# Tuning a nanobody against a putative quinol monooxygenase from Serratia

The starting design was a 125-residue nanobody (VHH) modelled against a putative quinol monooxygenase from Serratia.

Target sequence: MEVRVIATLQAKPDSIEVVSDAVHEIIEASRLEVGNLQYDLHRDMDQPGTFVFFERWASSEALEKHNATEHFKRFVSQVDGKLEALDIKKLKKIA

Starting nanobody: EVQLVESGGGLVEAGGSLRLSCVASGLDFPFVIMAWFRQVPGQEREFVSHIGLTDAYTYYADSVKGRFTISRDNAKNAMYLQMNELKPDDTAVYYCAARRVRRNQGLGPEGYEFWGQGTQVTVSS

In silico complex, binder last:
């Protein structure tokens, strides 16, 4: 069944540009994955350096395949050590 | 549900080596910080080592630096502790722990949300 993800990344103050580059870079490859239905990046209107992804995946298996891709592994490597906070919510739509 | 399961403990002579493993389930493993703690009966849990989202960011307690190496394999949802040149003072129950990335400046156990059941390491003279 479809899985929705909200991922919030808050960059350390000295790493905003590096994290910004990383979150922009991963978008195109993620959208090309067969199981990706939505992959949208947002910036928090009130908190500089906070980025939020809204994602939809066709199944839990599609999300697992995303986490195994080279573009995802590169993304994790790019943001490691650069974040004040990282929050991942996996959601099912219920209404 | 989140589970952290340690393995690899045992009895070893001083100077020997052991490799501990921690396998995680129910977590977004690439997005959590992982750590090893240890505890001797009657004492509080002692920080041993932690690792960031990849092997690029590791930190060690002074008592184990140079002898222990922490690593992780995100494809296997696993973290490891290679323990070399073991001493009797390393005898303890070793715990795997995980936490989300948060503003947390301390090395203490209070910042960690998920814990394994522990594995005994005994180092004989």
């Amino acid at each position: 069944m479809e899985v929705r993800v909200i991922a919030t990344l808050q960059a350390k103050p000295d790493s905003i540009e590096v994290v910004s580059d990383a979150v922009h870079e991963i978008i195109e490859a993620s959208r090309l994955e067969v199981g990706n239905l939505q992959y949208d990046l947002h910036r928090d209107m009130d908190q500089p350096g906070t980025f939020v992804f809204f994602e939809r995946w066709a199944s839990s298996e599609a999300l697992e395949k995303h986490n195994a891709t080279e573009h995802f592994k590169r993304f994790v490597s790019q943001v490691d050590g650069k974040l004040e906070a990282l929050d991942i919510k996996k959601l099912k739509k219920i209404a | 549900e989140v589970q952290l399961v340690e393995s690899g403990g045992g009895l070893v002579e001083a100077g020997g080596s052991l490799r501990l493993s921690c396998v995680a389930s129910g977590l977004d493993f690439p997005f959590v910080i992982m750590a090893w703690f240890r505890q001797v009966p009657g004492q509080e849990r002692e920080f041993v080592s932690h690792i960031g989202l990849t092997d690029a960011y590791t930190y060690y307690a002074d008592s184990v630096k140079g002898r222990f190496t922490i690593s992780r394999d995100n494809a296997k949802n696993a973290m490891y502790l290679q323990m070399n040149e073991l001493k009797p003072d390393d005898t303890a129950v070793y715990y795997c722990a995980a936490r989300r990335v948060r503003r947390n400046q301390g090395l203490g156990p209070e910042g960690y949300e998920f814990w394994g059941q522990g594995t005994q390491v005994t180092v004989s003279s």

All structures and binding outcomes here were computed, not measured. Residues are numbered sequentially along each chain, without an antibody numbering scheme.

The nanobody sat across a helix and a neighbouring strand of the target. In CDR1, P30 and F31 lay against target F72, with F31 also reaching target L86 and I88, while D28 touched target I88 and formed a salt bridge with K90. In CDR2, L53, T54 and Y57 gathered around target D80. CDR3 ran along the strand, where V101 and R103 made backbone hydrogen bonds with target L86 and E84, respectively.

Each mutant was built on, and compared with, the best design so far, called the baseline.

## Y57N

Carrying Y57N, the binder was predicted to interact more strongly with the target than the starting design did. The CDR2 tyrosine had rested on target D80 and G81 and hydrogen-bonded to K82. Asparagine gave up G81 and K82 but hydrogen-bonded to D80, and binder L53 gained contact with target V76. A compact amide probably suited the carboxylate better than a bulky ring. Y57N was carried forward.

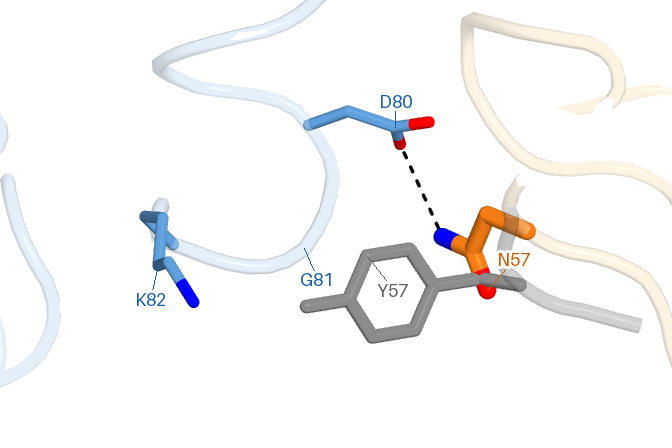
Y57N beside target D80, G81 and K82, with the old side chain gray, the new one orange and target residues blue. The close-ups each come from a single predicted structure, whose polar contacts are dashed; only those that persist from model to model count as bonds in the text.

## P30F and L53K

The binder with P30F and L53K was a far weaker predicted hit than the baseline. P30 had touched target F72, and L53 had lain against target V76 and D80. The mutant could not be placed reliably, so it offered no new contacts to inspect. Extra bulk in CDR1 or a charge on a partly nonpolar surface could each have been responsible.

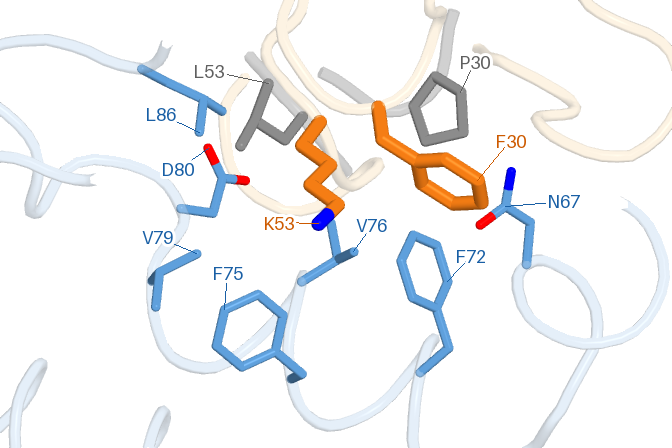
L53K and P30F laid onto the earlier pose, near target F72, V76 and D80.

## F31G and R103D

Upon mutation to G31 and D103, the complex was predicted to form far less readily, and no dependable pose emerged. Glycine removed the ring that had covered target F72, L86 and I88, while aspartate put an acid where the binder's backbone had paired with target E84. Both were plausible liabilities, but their effects could not be separated.

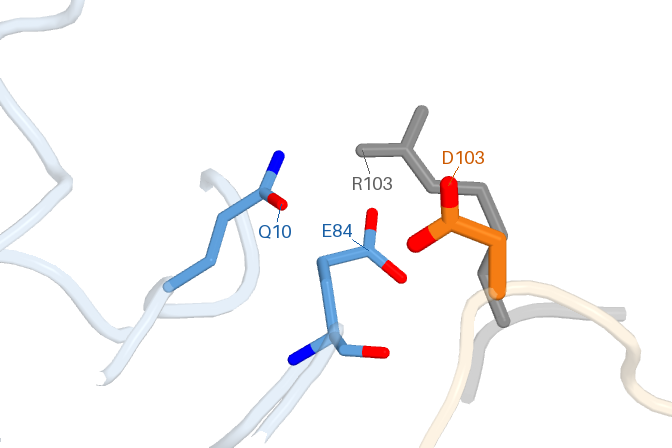
R103D superimposed on the earlier pose, with target Q10 and E84.

## R103F

Relative to the baseline, R103F seemed to disfavor complex formation in the model. Phenylalanine kept the backbone hydrogen bond with target E84 and also lay against that residue, so no lost contact explained the decline. A purely nonpolar ring may have been a poor neighbour for the carboxylate. Arginine stayed.

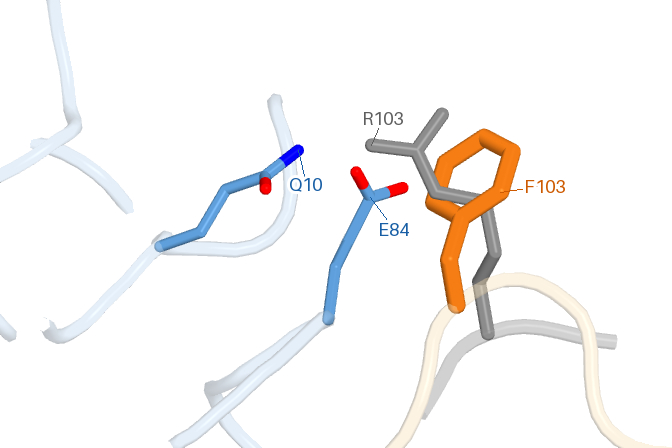
R103F beside target Q10 and E84.

## D28Y and V101I

Together, D28Y and V101I made predicted binding far stronger. In CDR1, tyrosine gave up the salt bridge to target K90 but kept I88, reached F72 and N67, and hydrogen-bonded to N67. Binder F31 meanwhile traded target I88 for F75 and V76.

In CDR3, isoleucine kept valine's contacts with target L83, A85 and L86, including the backbone hydrogen bond to L86. The tyrosine may have broadened the interface and isoleucine's extra carbon may have tightened it, but neither was tested alone. Both joined the baseline.

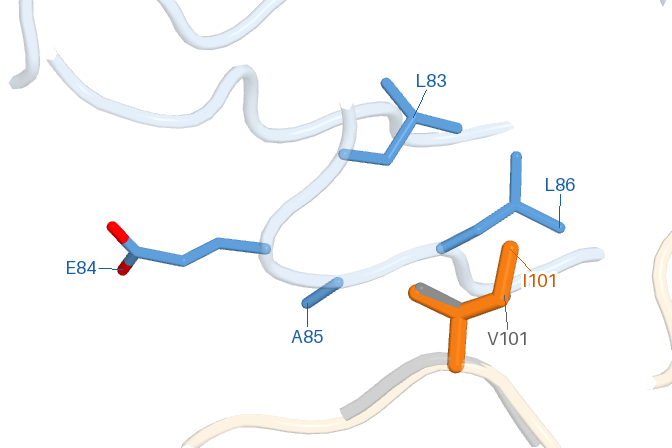
V101I against target L83, E84, A85 and L86.

## I101Y and R103Y

The computed effect of I101Y with R103Y on binding was strongly negative. Y101 touched only target L83 and lost the backbone bond to L86. R103 had by now been making both a backbone bond and a salt bridge with target E84, whereas Y103 found no lasting contact. Two large rings apparently could not be accommodated with CDR3 paired to the strand.

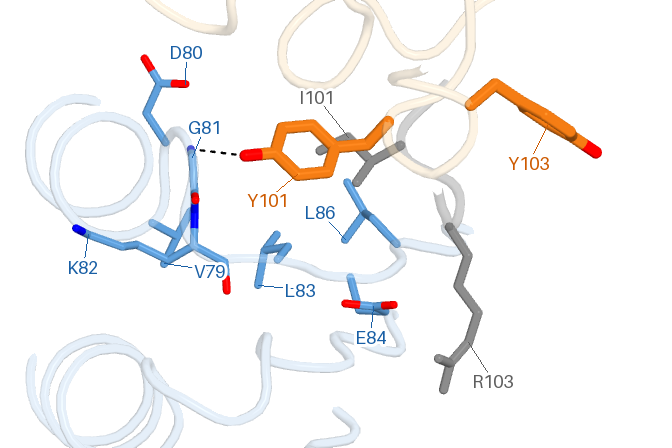
I101Y and R103Y with target residues including L83, E84 and L86.

## I101L

Carrying I101L, the binder formed a far weaker modelled interaction than the baseline. Leucine touched the same target residues, L83, A85 and L86, and kept the backbone bond, so the contacts did not explain the loss. Shape might: isoleucine branches at the beta carbon, which favors an extended backbone, while leucine branches one carbon farther out.

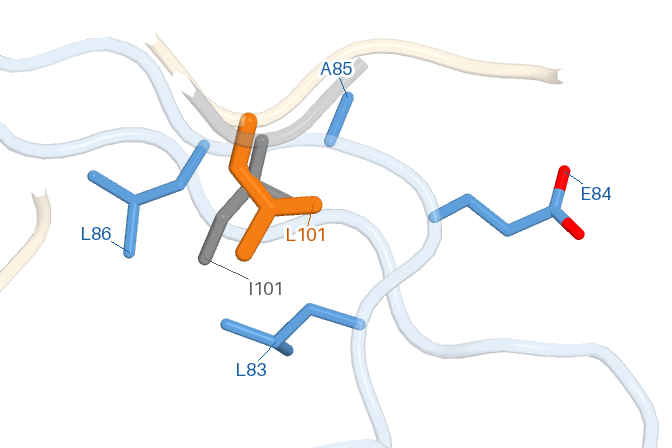
I101L against target L83, E84, A85 and L86.

## I101T and R103E

The binder with I101T and R103E was a much weaker computed hit than the baseline. Both backbone bonds survived, but threonine no longer packed against target A85 and L86, and glutamate replaced the salt bridge to target E84 with a close approach of like charges. Backbone pairing alone seemed insufficient when the side chains were poorly matched.

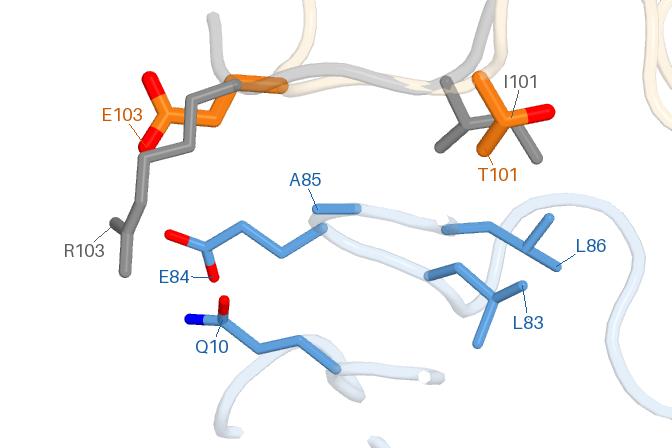
I101T and R103E with target Q10, L83, E84, A85 and L86.

## R103H

With R103H, the complex was predicted to form about as readily as before. Histidine lost arginine's salt bridge and backbone pairing with target E84, yet still lay against it and made a hydrogen bond. Unlike phenylalanine, this ring offered polar atoms, which may be why it was tolerated. The baseline kept arginine.

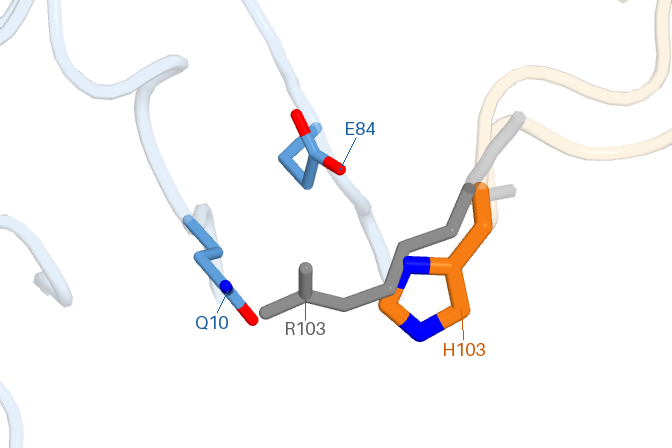
R103H beside target Q10 and E84.

## Y28L and P30V

Relative to the baseline, Y28L with P30V seemed to leave modelled complex formation unaffected. L28 lost target N67 and F72, settling against I88 and K90. V30 kept target F72 and added V76, while binder F31 shifted from target F75 and V76 back to I88. CDR1 apparently had more than one way to cover this nonpolar patch. Neither mutation was kept.

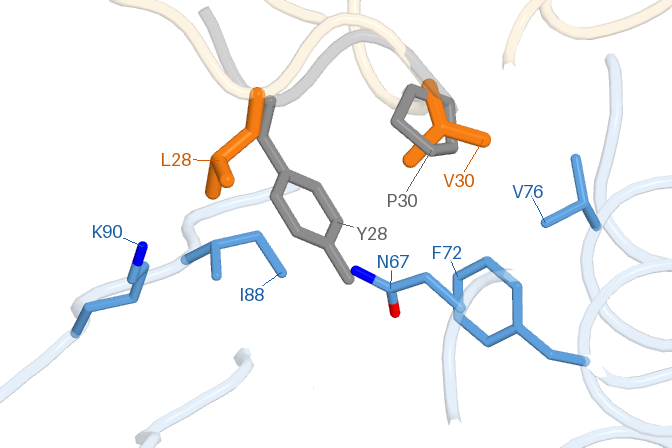
Y28L and P30V among target N67, F72, V76, I88 and K90.

## N57R and I101V

N57R with I101V made predicted binding far weaker. Arginine exchanged a hydrogen bond to target D80 for a salt bridge and touched G81, and valine retained isoleucine's partners on the strand. These contacts did not account for the drop, and neither mutation could be singled out. A new salt bridge was no guarantee of a better design.

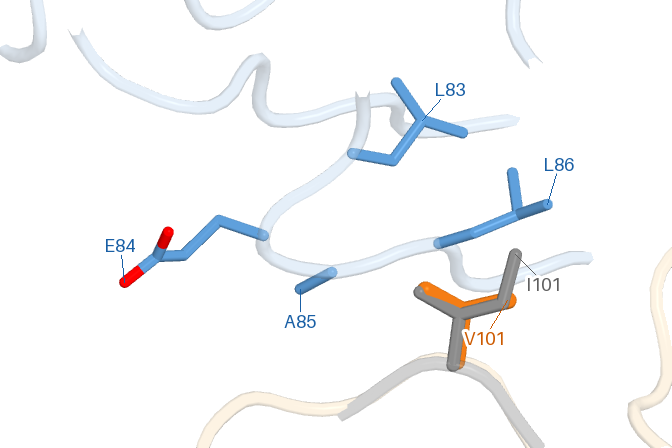
I101V against target L83, E84, A85 and L86.

## I101F

The predicted effect of I101F on binding was strongly negative. Phenylalanine still touched target L83, A85 and L86, but the backbone bonds moved along the binder by one residue: R102 now paired with target L86, and N104 with target E84. The ring seemed to have pushed CDR3 into a less favorable register.

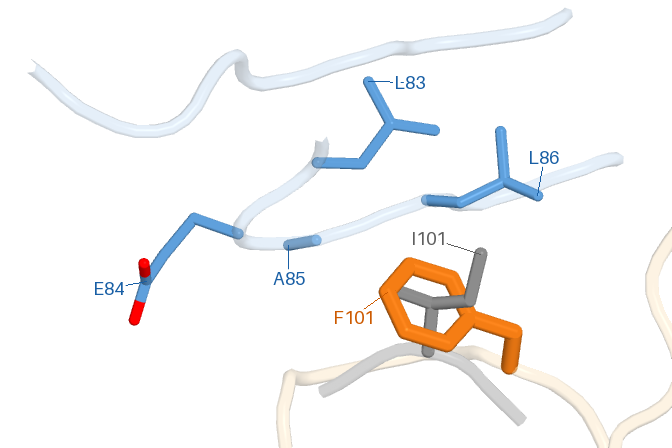
I101F against target L83, E84, A85 and L86.

## L53D and T54N

Carrying L53D and T54N, the binder was expected to interact far more weakly than the baseline, and its position became uncertain. L53 had covered target V76, T54 had touched target S77, and both had hydrogen-bonded to target D80. The new aspartate may have repelled that acid, and asparagine may not have reproduced threonine's bonding geometry.

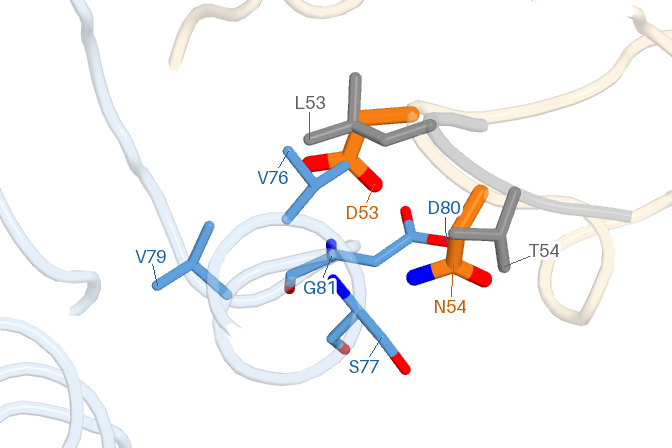
L53D and T54N laid onto the earlier pose, near target V76, S77 and D80.

## P30R

The binder with P30R was a far weaker predicted hit than the baseline. Arginine kept target F72, touched N67 and formed a salt bridge with E64. Elsewhere, however, packing was lost between binder Y28 and target N67, binder F31 and target F75, and binder T54 and target S77, although F31 regained target I88. The long side chain probably disturbed the surrounding fit by more than its salt bridge repaid.

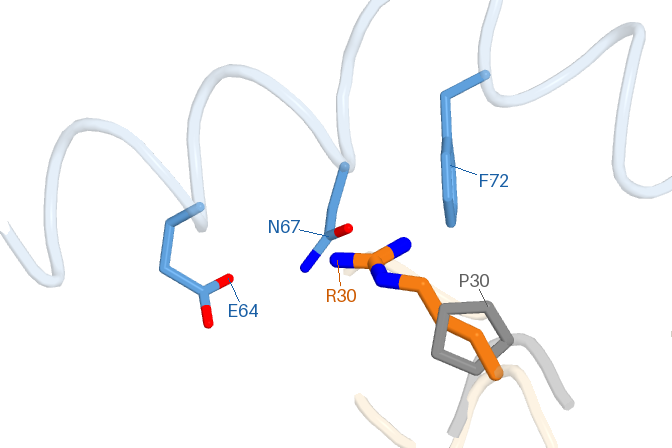
P30R with target E64, N67 and F72.

## P30G and T54E

Upon introduction of P30G and T54E, the complex was predicted to form far less readily, with no trustworthy pose. Glycine removed the proline ring that had met target F72 and may have loosened CDR1. Glutamate placed a negative charge where threonine had hydrogen-bonded to target D80. Either change could have been costly.

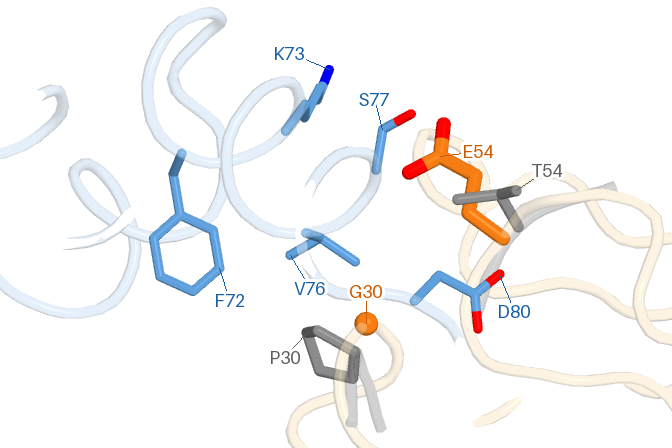
T54E and P30G with target F72, K73, V76, S77 and D80.

## L53K

Relative to the baseline, L53K alone seemed to strongly disfavor complex formation, and the modelled binder found no reliable placement. A positive charge near target D80 might have looked attractive, but leucine's nonpolar contact with target V76 probably mattered more. This mutation could therefore have sufficed to spoil the earlier pair with P30F, leaving the effect of that phenylalanine unknown.

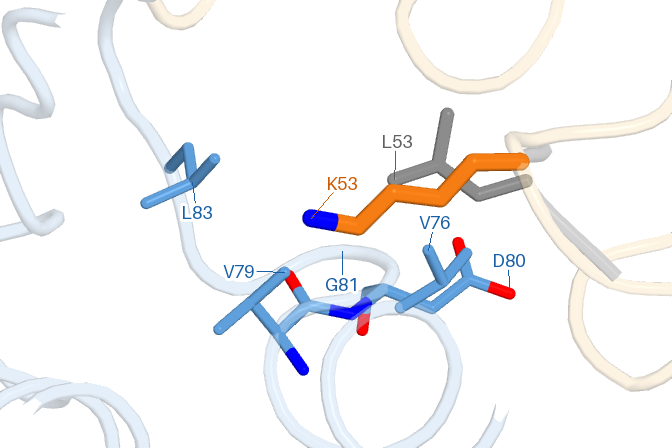
L53K superimposed on the earlier pose, near target V76, V79, D80 and L83.

## I33E and R103K

I33E with R103K made predicted binding stronger. Lysine preserved arginine's backbone bond, packing and salt bridge with target E84. Position 33, in CDR1, had no persistent target contact before or after, and the only gain was binder F31 reaching target I88. The contacts thus explained little, and neither mutation could claim the credit. Both entered the baseline.

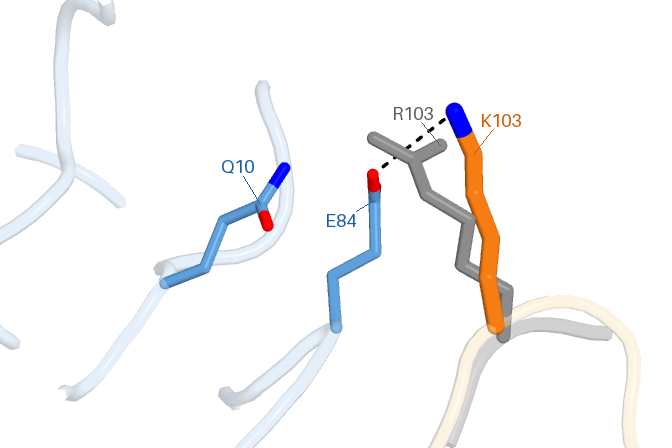
R103K beside target Q10 and E84.

## L53N and N57D

The computed effect of L53N with N57D on binding was strongly negative, and the mutant had no well-defined pose. Asparagine made position 53 polar where it had met target V76. At position 57, a hydrogen-bond donor to target D80 became an acid of similar size, which probably repelled it.

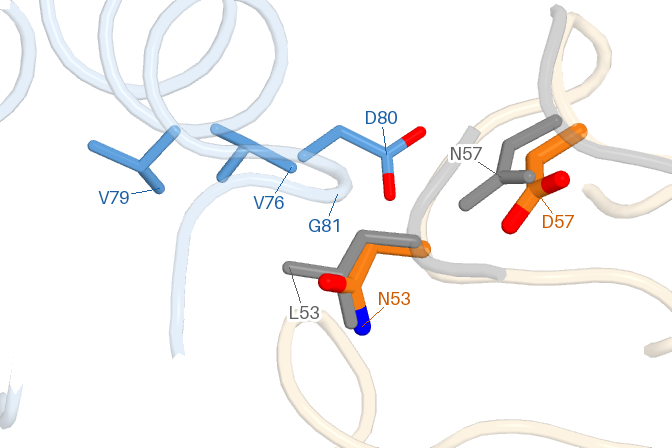
L53N and N57D laid onto the earlier pose, near target V76, V79, D80 and G81.

## I101L alongside E33 and K103

Carrying I101L, the updated binder formed a weaker predicted interaction than its baseline. Leucine again touched target L83, A85 and L86, but this time lost the backbone bond to L86, and binder F31 lost target I88. The preference for isoleucine therefore held in two backgrounds, and I101 stayed.

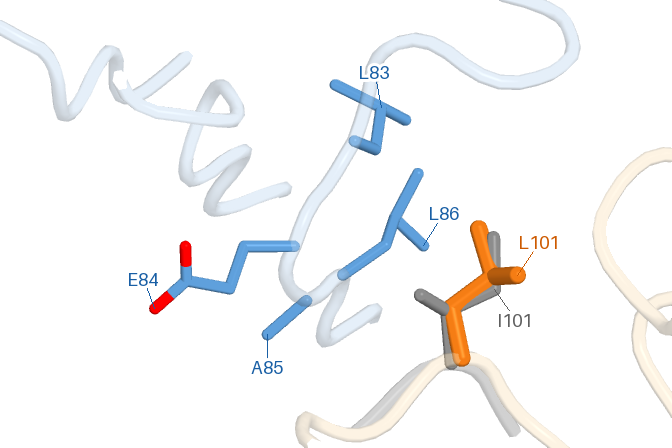
I101L with target L83, E84, A85 and L86.

## The resulting design

The best design combined D28Y, I33E, Y57N, V101I and R103K.

Final nanobody: EVQLVESGGGLVEAGGSLRLSCVASGLYFPFVEMAWFRQVPGQEREFVSHIGLTDANTYYADSVKGRFTISRDNAKNAMYLQMNELKPDDTAVYYCAARRIRKNQGLGPEGYEFWGQGTQVTVSS

It was predicted to bind far better than the start, with a confidently modelled interface. Its unmutated R102 also took part, hydrogen-bonding to the backbone of target L86 and forming a salt bridge with target D87.

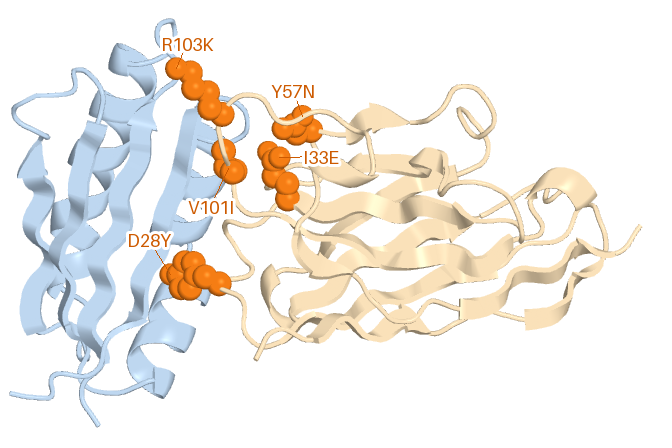
The whole final complex, with the target pale blue, the binder pale orange and side chains that differ from the start as orange spheres.

## What this target wants from a binder

Over target F72 and I88, the predictions favored nonpolar cover from CDR1: the ring of F31, with Y28 and P30 or, about equally, L28 and V30. Arginine at 30 was disfavored, as were both mutants containing a new glycine.

Around target D80, they favored neutral hydrogen-bond donors, T54 and N57, with a nonpolar L53 against target V76. Every mutant that replaced L53 or added an acid to CDR2 fared far worse, although only L53K was tested alone.

Along the target strand from L83 to L86, they favored CDR3 held in register by I101, and disfavored leucine or aromatic rings at that position. At 103 they favored a polar partner for target E84, whether lysine, arginine or histidine, over phenylalanine. Acids and tyrosine there appeared only in losing pairs. Throughout, preserving the close nonpolar fit and backbone pairing looked safer than reaching for another salt bridge.